# Fitting a minibinder to a bacterial cupin

The site on this bacterial cupin domain-containing protein poses a problem of mixed chemistry. Greasy side chains lie among histidines, charged groups and loop backbone, so a binder has to cover nonpolar surface without stranding polar atoms away from water.

The target sequence: MKYTLKNVRTFEICPGFTARFVHSENMTLSFVEVAGGADLPEHAHPHEQVLNMLEGQFELTLDGGKLNLSAGDVVVIPSNMPHAGRALTDCRILDVFQPAREDFKNINVN

The starting binder, 63 residues with three helices: NKERRPMTKEDVKELKRLGQAYNDLFENKGYKSPEAKEALRKLVEKMNEVPEEDLKYVLYMFI

Modelled complex:
């Protein structure tokens, strides 16, 4: 099925983080717009995550270190690896999760 | 959306508990296991009891 992202509903997943989700059978793609200055508190999940930095400057805390990310950077976040972040500018990020985020598929469907 | 009551501190506490339970069972039993599926059902049911705009204060716990 074809998706046109501007027609996909937005969902604020954390203050200043606005996501559009596309779910396949086995994966979830999260297209996130982040306001400069927004923080993502430290968390972990069992899904593997591949973060693709599309635009802006984002500081990712991962595995006890800090990574400064800009357009073209790609980070693999292993299952259950704690991570946190901070947007230094407005950012656009594509997150890919495997398996699909079933916890997000059915929010607000009733 | 259906009208829902505002999220309370007890809702946040319960959502955190349910999310952690789901993640633990996902990891320890596998995400297709009956245990993980039941934990997921409880988590989603609770998320749908609160206004969508309030979820931004708790969803990061799962992302």
């Amino acid at each position: 099925m074809k998706y046109t992202l501007k027609n996909v509903r937005t969902f604020e997943i954390c203050p200043g983080f606005t996501a559009r989700f596309v779910h396949s059978e086995n994966m979830t793609l999260s297209f996130v717009e982040v306001a400069g200055g927004a923080d993502l508190p430290e968390h972990a999940h069992p899904h593997e995550q591949v973060l693709n930095m599309l635009e802006g400057q984002f500081e990712l805390t991962l595995d006890g270190g800090k990574l400064n990310l800009s357009a073209g950077d790609v980070v693999v976040i292993p299952s259950n690896m704690p991570h946190a972040g901070r947007a230094l500018t407005d950012c656009r990020i594509l997150d890919v999760f495997q398996p699909a985020r079933e916890d997000f598929k059915n929010i607000n469907v009733n | 959306n259906k009208e829902r009551r505002p999220m309370t501190k007890e809702d946040v506490k319960e959502l955190k508990r349910l999310g952690q339970a789901y993640n633990d069972l996902f990891e320890n039993k596998g995400y297709k296991s009956p245990e993980a599926k039941e934990a997921l059902r409880k988590l989603v049911e609770k998320m749908n009891e609160v206004p969508e705009e309030d979820l931004k204060y708790v969803l990061y716990m799962f992302i």

All structures and binding outcomes here were computed, and none was measured. Each candidate was built on the best design so far, the baseline, and compared with it.

## 1. Y31V+N48I

As I read the prediction, Y31V+N48I was a loss for binding. In a binder loop, valine only grazed target Pro99, where Tyr31 had rested. On helix 2, isoleucine could not replace Asn48's hydrogen bonds to the backbone of target Asn106 and Asn108. Hydrogen bonds elsewhere vanished too, and either swap could have been responsible.

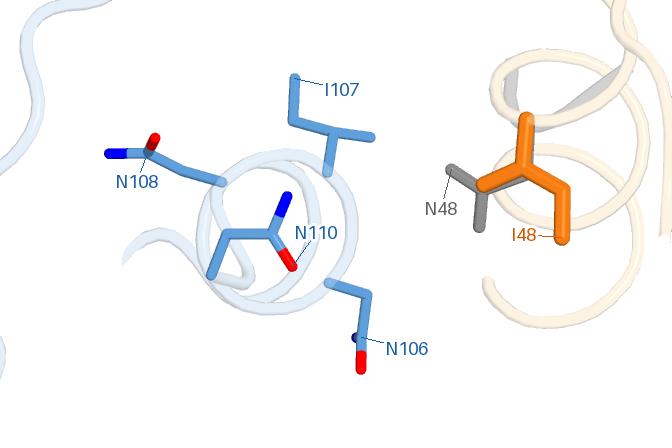
N48I near target Asn106 and Asn108, with the old side chain gray, the new one orange and target residues blue. Each close-up shows one of several predicted models, with close polar atoms joined by dashes; the description keeps to bonds found in a majority of the models.

## 2. V44K

By the model's reckoning, V44K bound about as well as the baseline. On helix 2, Val44 had touched target Asn106; lysine instead met Asp103 and hydrogen-bonded to the target backbone at Glu102 and Lys105. Bonds lost to target Asn106 and Asn108 may have cancelled the gain, and the swap was dropped.

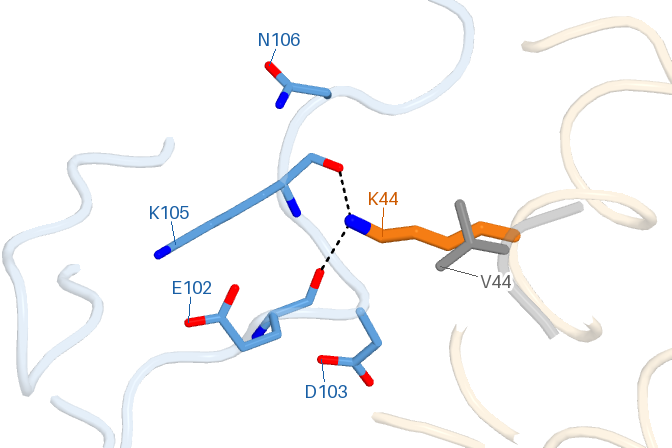
V44K beside target Glu102, Asp103, Lys105 and Asn106.

## 3. E27A+Y60W

Following E27A+Y60W, the target was predicted to be bound about equally well. Alanine on helix 1 gave up a hydrogen bond to target Asn80. On helix 3, tryptophan preserved tyrosine's backbone bond to target Ile13 and its contacts with Cys14 and Pro41. Neither swap was kept.

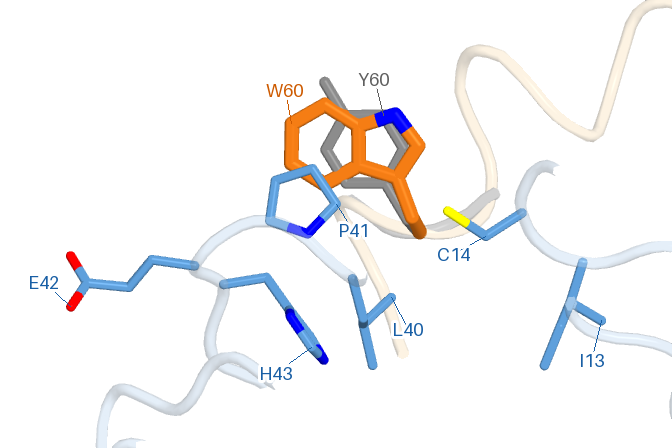
Y60W beside target Ile13, Cys14 and Pro41.

## 4. E27Y+Y31E

With E27Y+Y31E, the modelled binder appeared to hold on about as tightly. Binder Tyr27 replaced the hydrogen bond to target Asn80 with packing. Binder Glu31 stayed against target Pro99 but brought its negative charge near that of Glu102. The baseline stood.

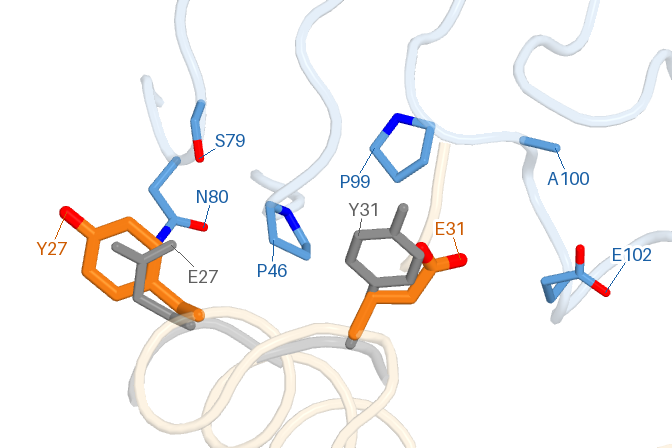
E27Y+Y31E near target Asn80, Pro99 and Glu102.

## 5. L59I+I63V

When L59I+I63V was introduced, predicted binding held steady. On helix 3, position 59 traded target Ile107 for Phe11. At the binder's tip, the smaller valine retained only target Phe104, losing Ile13, Leu40 and backbone bonds to His43 and His45. The contacts don't explain why this cost so little. The starting design stayed.

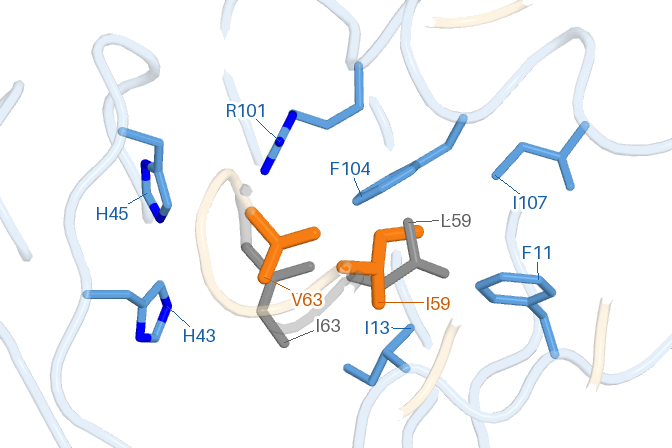
L59I+I63V among target Phe11, Ile13, His43 and Phe104.

## 6. I63Y

The way I see it, I63Y was a predicted gain for binding, and it became the baseline. The terminal tyrosine kept target Ile13 and Phe104, left Leu40 and His43, and reached Phe21 and Phe97. It also hydrogen-bonded to target Ser30 and Asp95, while its backbone bonded to His45 and Arg101. Tyrosine probably suits this pocket because it offers a ring to the aromatic lining and a hydroxyl to the polar groups, which neither isoleucine nor valine can do.

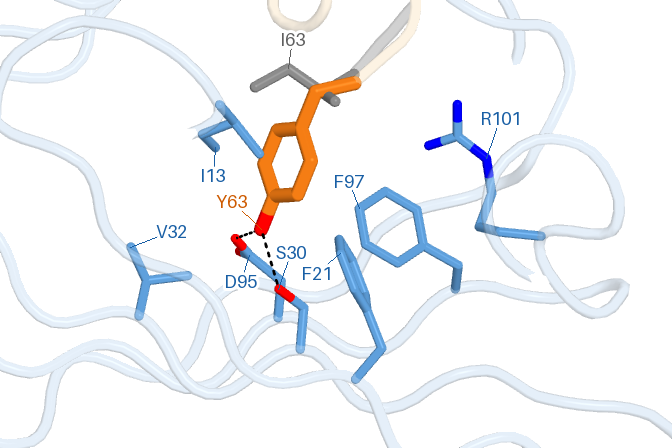
I63Y among target Phe21, Ser30, Asp95 and Phe97.

## 7. L59K+Y60S

The model rated L59K+Y60S a far weaker binder than the baseline and could not place it reliably. Binder Leu59 had nestled among target Phe11, Ile13 and Phe104, with binder Tyr60 against target Pro41. Putting a charge in that greasy patch while removing the neighboring ring plausibly undermined helix 3's grip.

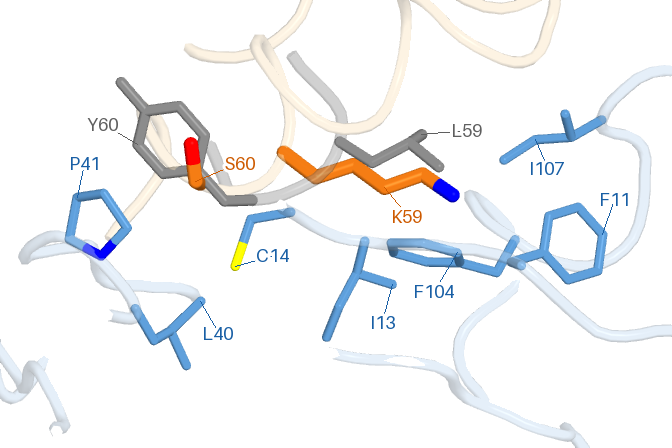
L59K+Y60S laid onto the earlier design's pose, near target Phe11, Ile13, Pro41 and Phe104.

## 8. Y60W+F62Q

Following Y60W+F62Q, the target was predicted to be bound better, and both swaps were carried forward. Binder Trp60 kept the backbone bond to target Ile13 and spread from Pro41 to Cys14 and His43. Also on helix 3, Gln62 retained phenylalanine's contacts with target Arg101 and Phe104 and added a hydrogen bond to Asp103. The broader ring, the new amide or both may have helped.

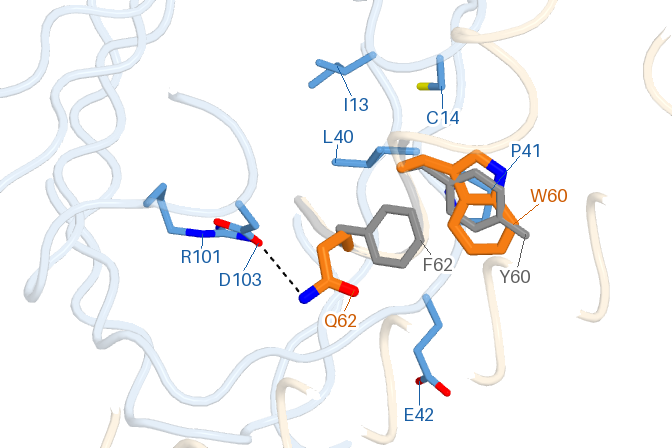
Y60W+F62Q near target Cys14, Pro41, Arg101 and Asp103.

## 9. V58F+Y63I

With V58F+Y63I, the modelled binder appeared to bind far less tightly. Position 58 on helix 3 made no lasting target contact before or after. Binder Ile63 touched only target Asp103 and Phe104, forfeiting tyrosine's hydrogen bonds and most of its pocket. That loss is a likely cause, although the bulky phenylalanine may have contributed indirectly.

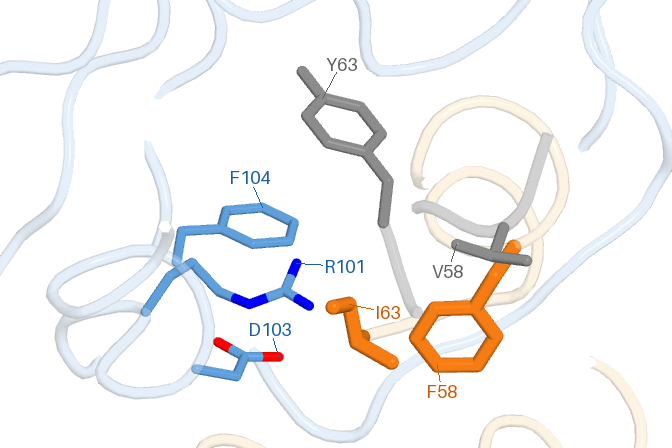
V58F+Y63I with target Arg101, Asp103 and Phe104, the old binder laid onto the new pose.

## 10. Y31E+V44K

When Y31E+V44K was introduced, predicted binding improved, and the pair joined the baseline. Binder Lys44 exchanged valine's contact with target Asn106 for hydrogen bonds to the backbone of Glu102 and Lys105. Binder Glu31 still lay against target Pro99, close to the like-charged Glu102. Elsewhere, binder Asn23 and Val50 gained hydrogen bonds to target Ala44 and Asn108, respectively, though a bond to Asn106 and a contact with His43 disappeared.

Both swaps had appeared in neutral candidates. Perhaps lysine offset the added negative charge, or the remodelled C-terminal end changed their value; neither can take the credit alone.

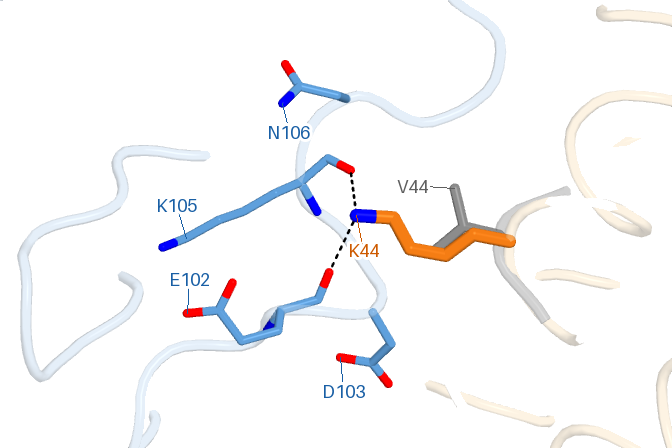
V44K near target Glu102, Lys105 and Asn106.

## 11. K29L+W60F

On my reading, K29L+W60F was a large predicted loss, with no trustworthy bound arrangement. The binder's loop residue Lys29 had no persistent target contact, whereas Trp60 had covered target Cys14 and Pro41. The smaller ring is a suspect, but the similar tyrosine had been tolerated, so a missing polar group or the loop swap may have mattered.

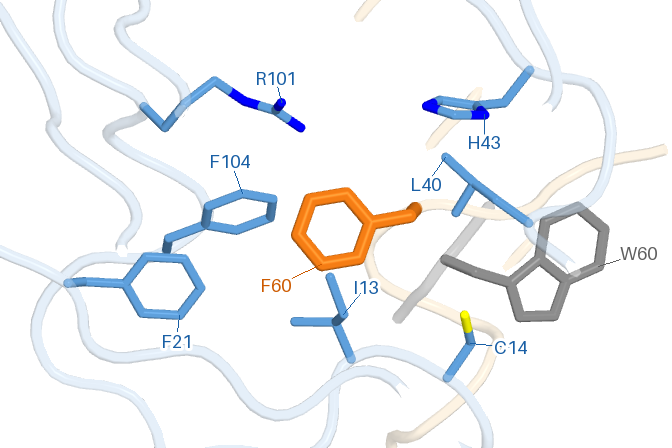
W60F with target Ile13, Cys14, Leu40 and His43.

## 12. W60Y+Y63I

By the model's estimate, W60Y+Y63I was a much weaker binder. Binder Tyr60 preserved tryptophan's contacts. Binder Ile63, however, lost target Phe21 and Phe97 and the hydrogen bonds to Ser30, Asp95 and Arg101. Together with candidate 6, this suggests the terminal swap was costly.

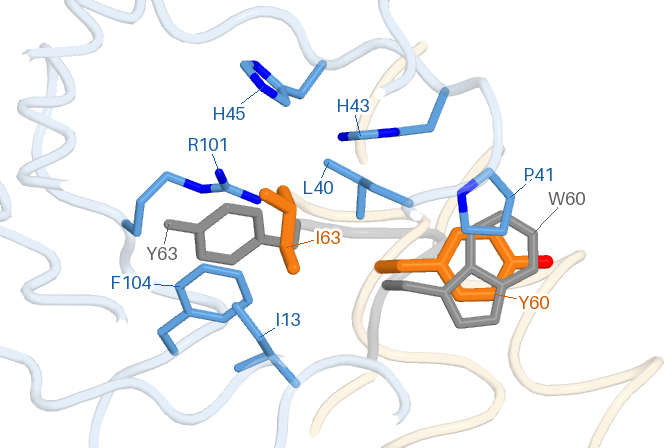
W60Y+Y63I near target Ile13, Pro41, His43 and Phe104.

## 13. W60S

Following W60S, the target was expected to be bound far worse, and the binder's placement became uncertain. This lone swap showed that the side chain at 60 mattered. Serine could in principle make the same backbone bond to target Ile13, but is probably too small to support it by covering Cys14 and Pro41.

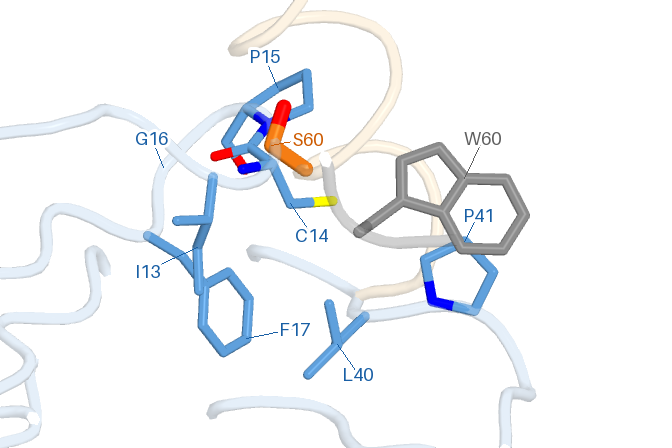
W60S laid onto the earlier design's pose, beside target Ile13, Cys14 and Pro41.

## 14. L40H+Q62N

With L40H+Q62N, the binder appeared much less tightly bound in the prediction. On helix 2, His40 kept leucine's contacts with target Glu102 and Asp103 and bonded to the Glu102 backbone, while binder Lys44 lost its bond there. Binder Asn62, a carbon shorter than glutamine, lost target Asp103 and Phe104. Either the shorter reach or competition at Glu102 could explain the drop.

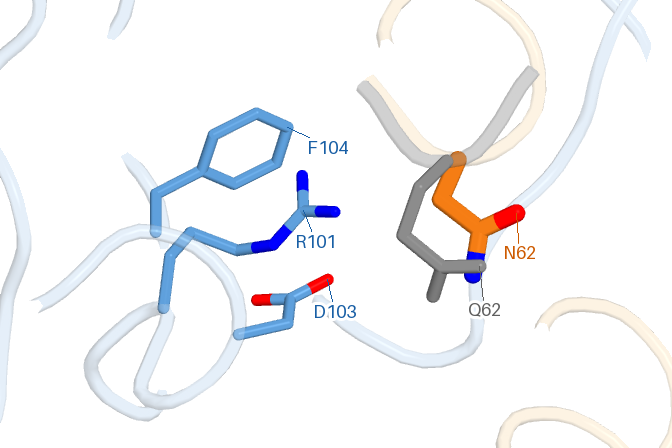
Q62N beside target Arg101, Asp103 and Phe104.

## 15. K2T

When K2T was introduced, computed binding stayed about level, and the baseline was retained. Near the binder's N terminus, threonine gave up lysine's contact with target Asn110, suggesting that this meeting of chain ends contributed little.

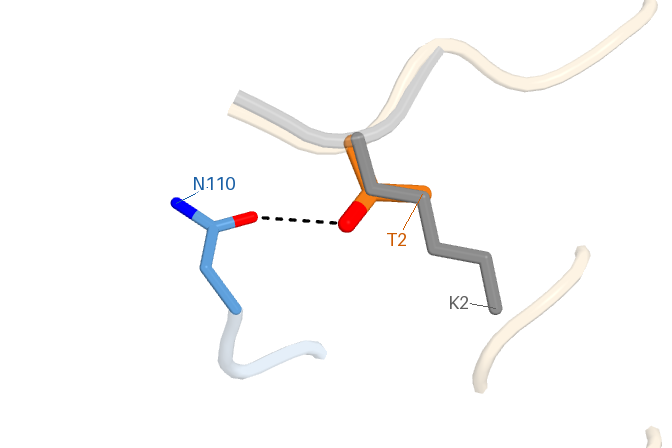
K2T with target Asn110.

## 16. L59I+W60L

As I see the prediction, L59I+W60L was a heavy loss for binding. Neither position kept a stable hold, releasing target Phe11, Ile13, Cys14, Pro41, Phe104 and Ile107. Since L59I had been tolerated in candidate 5, removing the ring at 60 is the likelier cause, though this pair did not isolate it.

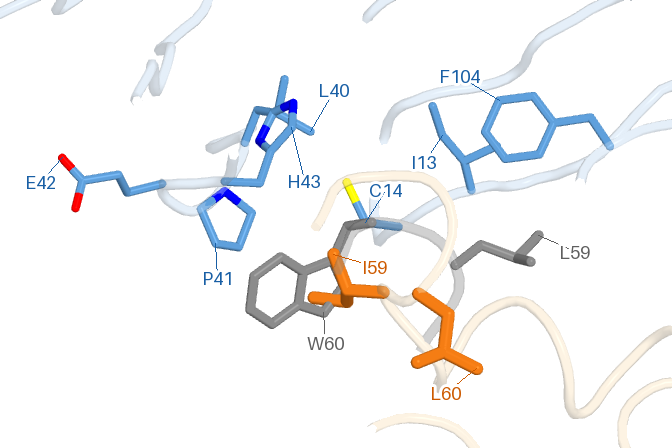
L59I+W60L with target Ile13, Cys14, Pro41 and Phe104.

## What this target wants

Candidate 10 was the best design overall. It carried Y31E+V44K+Y60W+F62Q+I63Y and was predicted to bind far better than the start, with a confidently modelled interface.

Its sequence: NKERRPMTKEDVKELKRLGQAYNDLFENKGEKSPEAKEALRKLKEKMNEVPEEDLKYVLWMQY

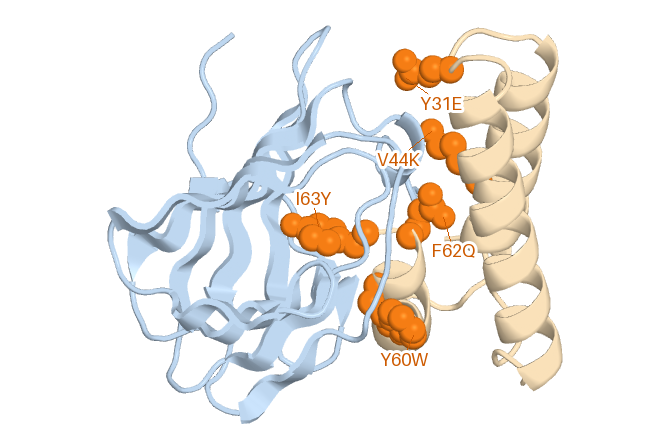
The final complex, target pale blue and binder pale orange, with side chains that differ from the start as orange spheres.

The predictions favor an interface carried by the binder's C-terminal end. Position 63 does best with tyrosine, which meets both the target's aromatic pocket and its Ser30 and Asp95. Position 60 favors tryptophan or tyrosine over target Cys14 and Pro41, and 59 a branched hydrophobe against target Ile13 and Phe104. Glutamine at 62, reaching target Asp103, and lysine at 44 alongside glutamate at 31 also fit, although their gains came only in paired swaps.

The predictions argue against serine at 60 or a return to isoleucine at 63. On the less certain evidence of pairs, they also disfavor leucine or phenylalanine at 60, a charge at 59, and a shorter amide at 62 combined with histidine at 40.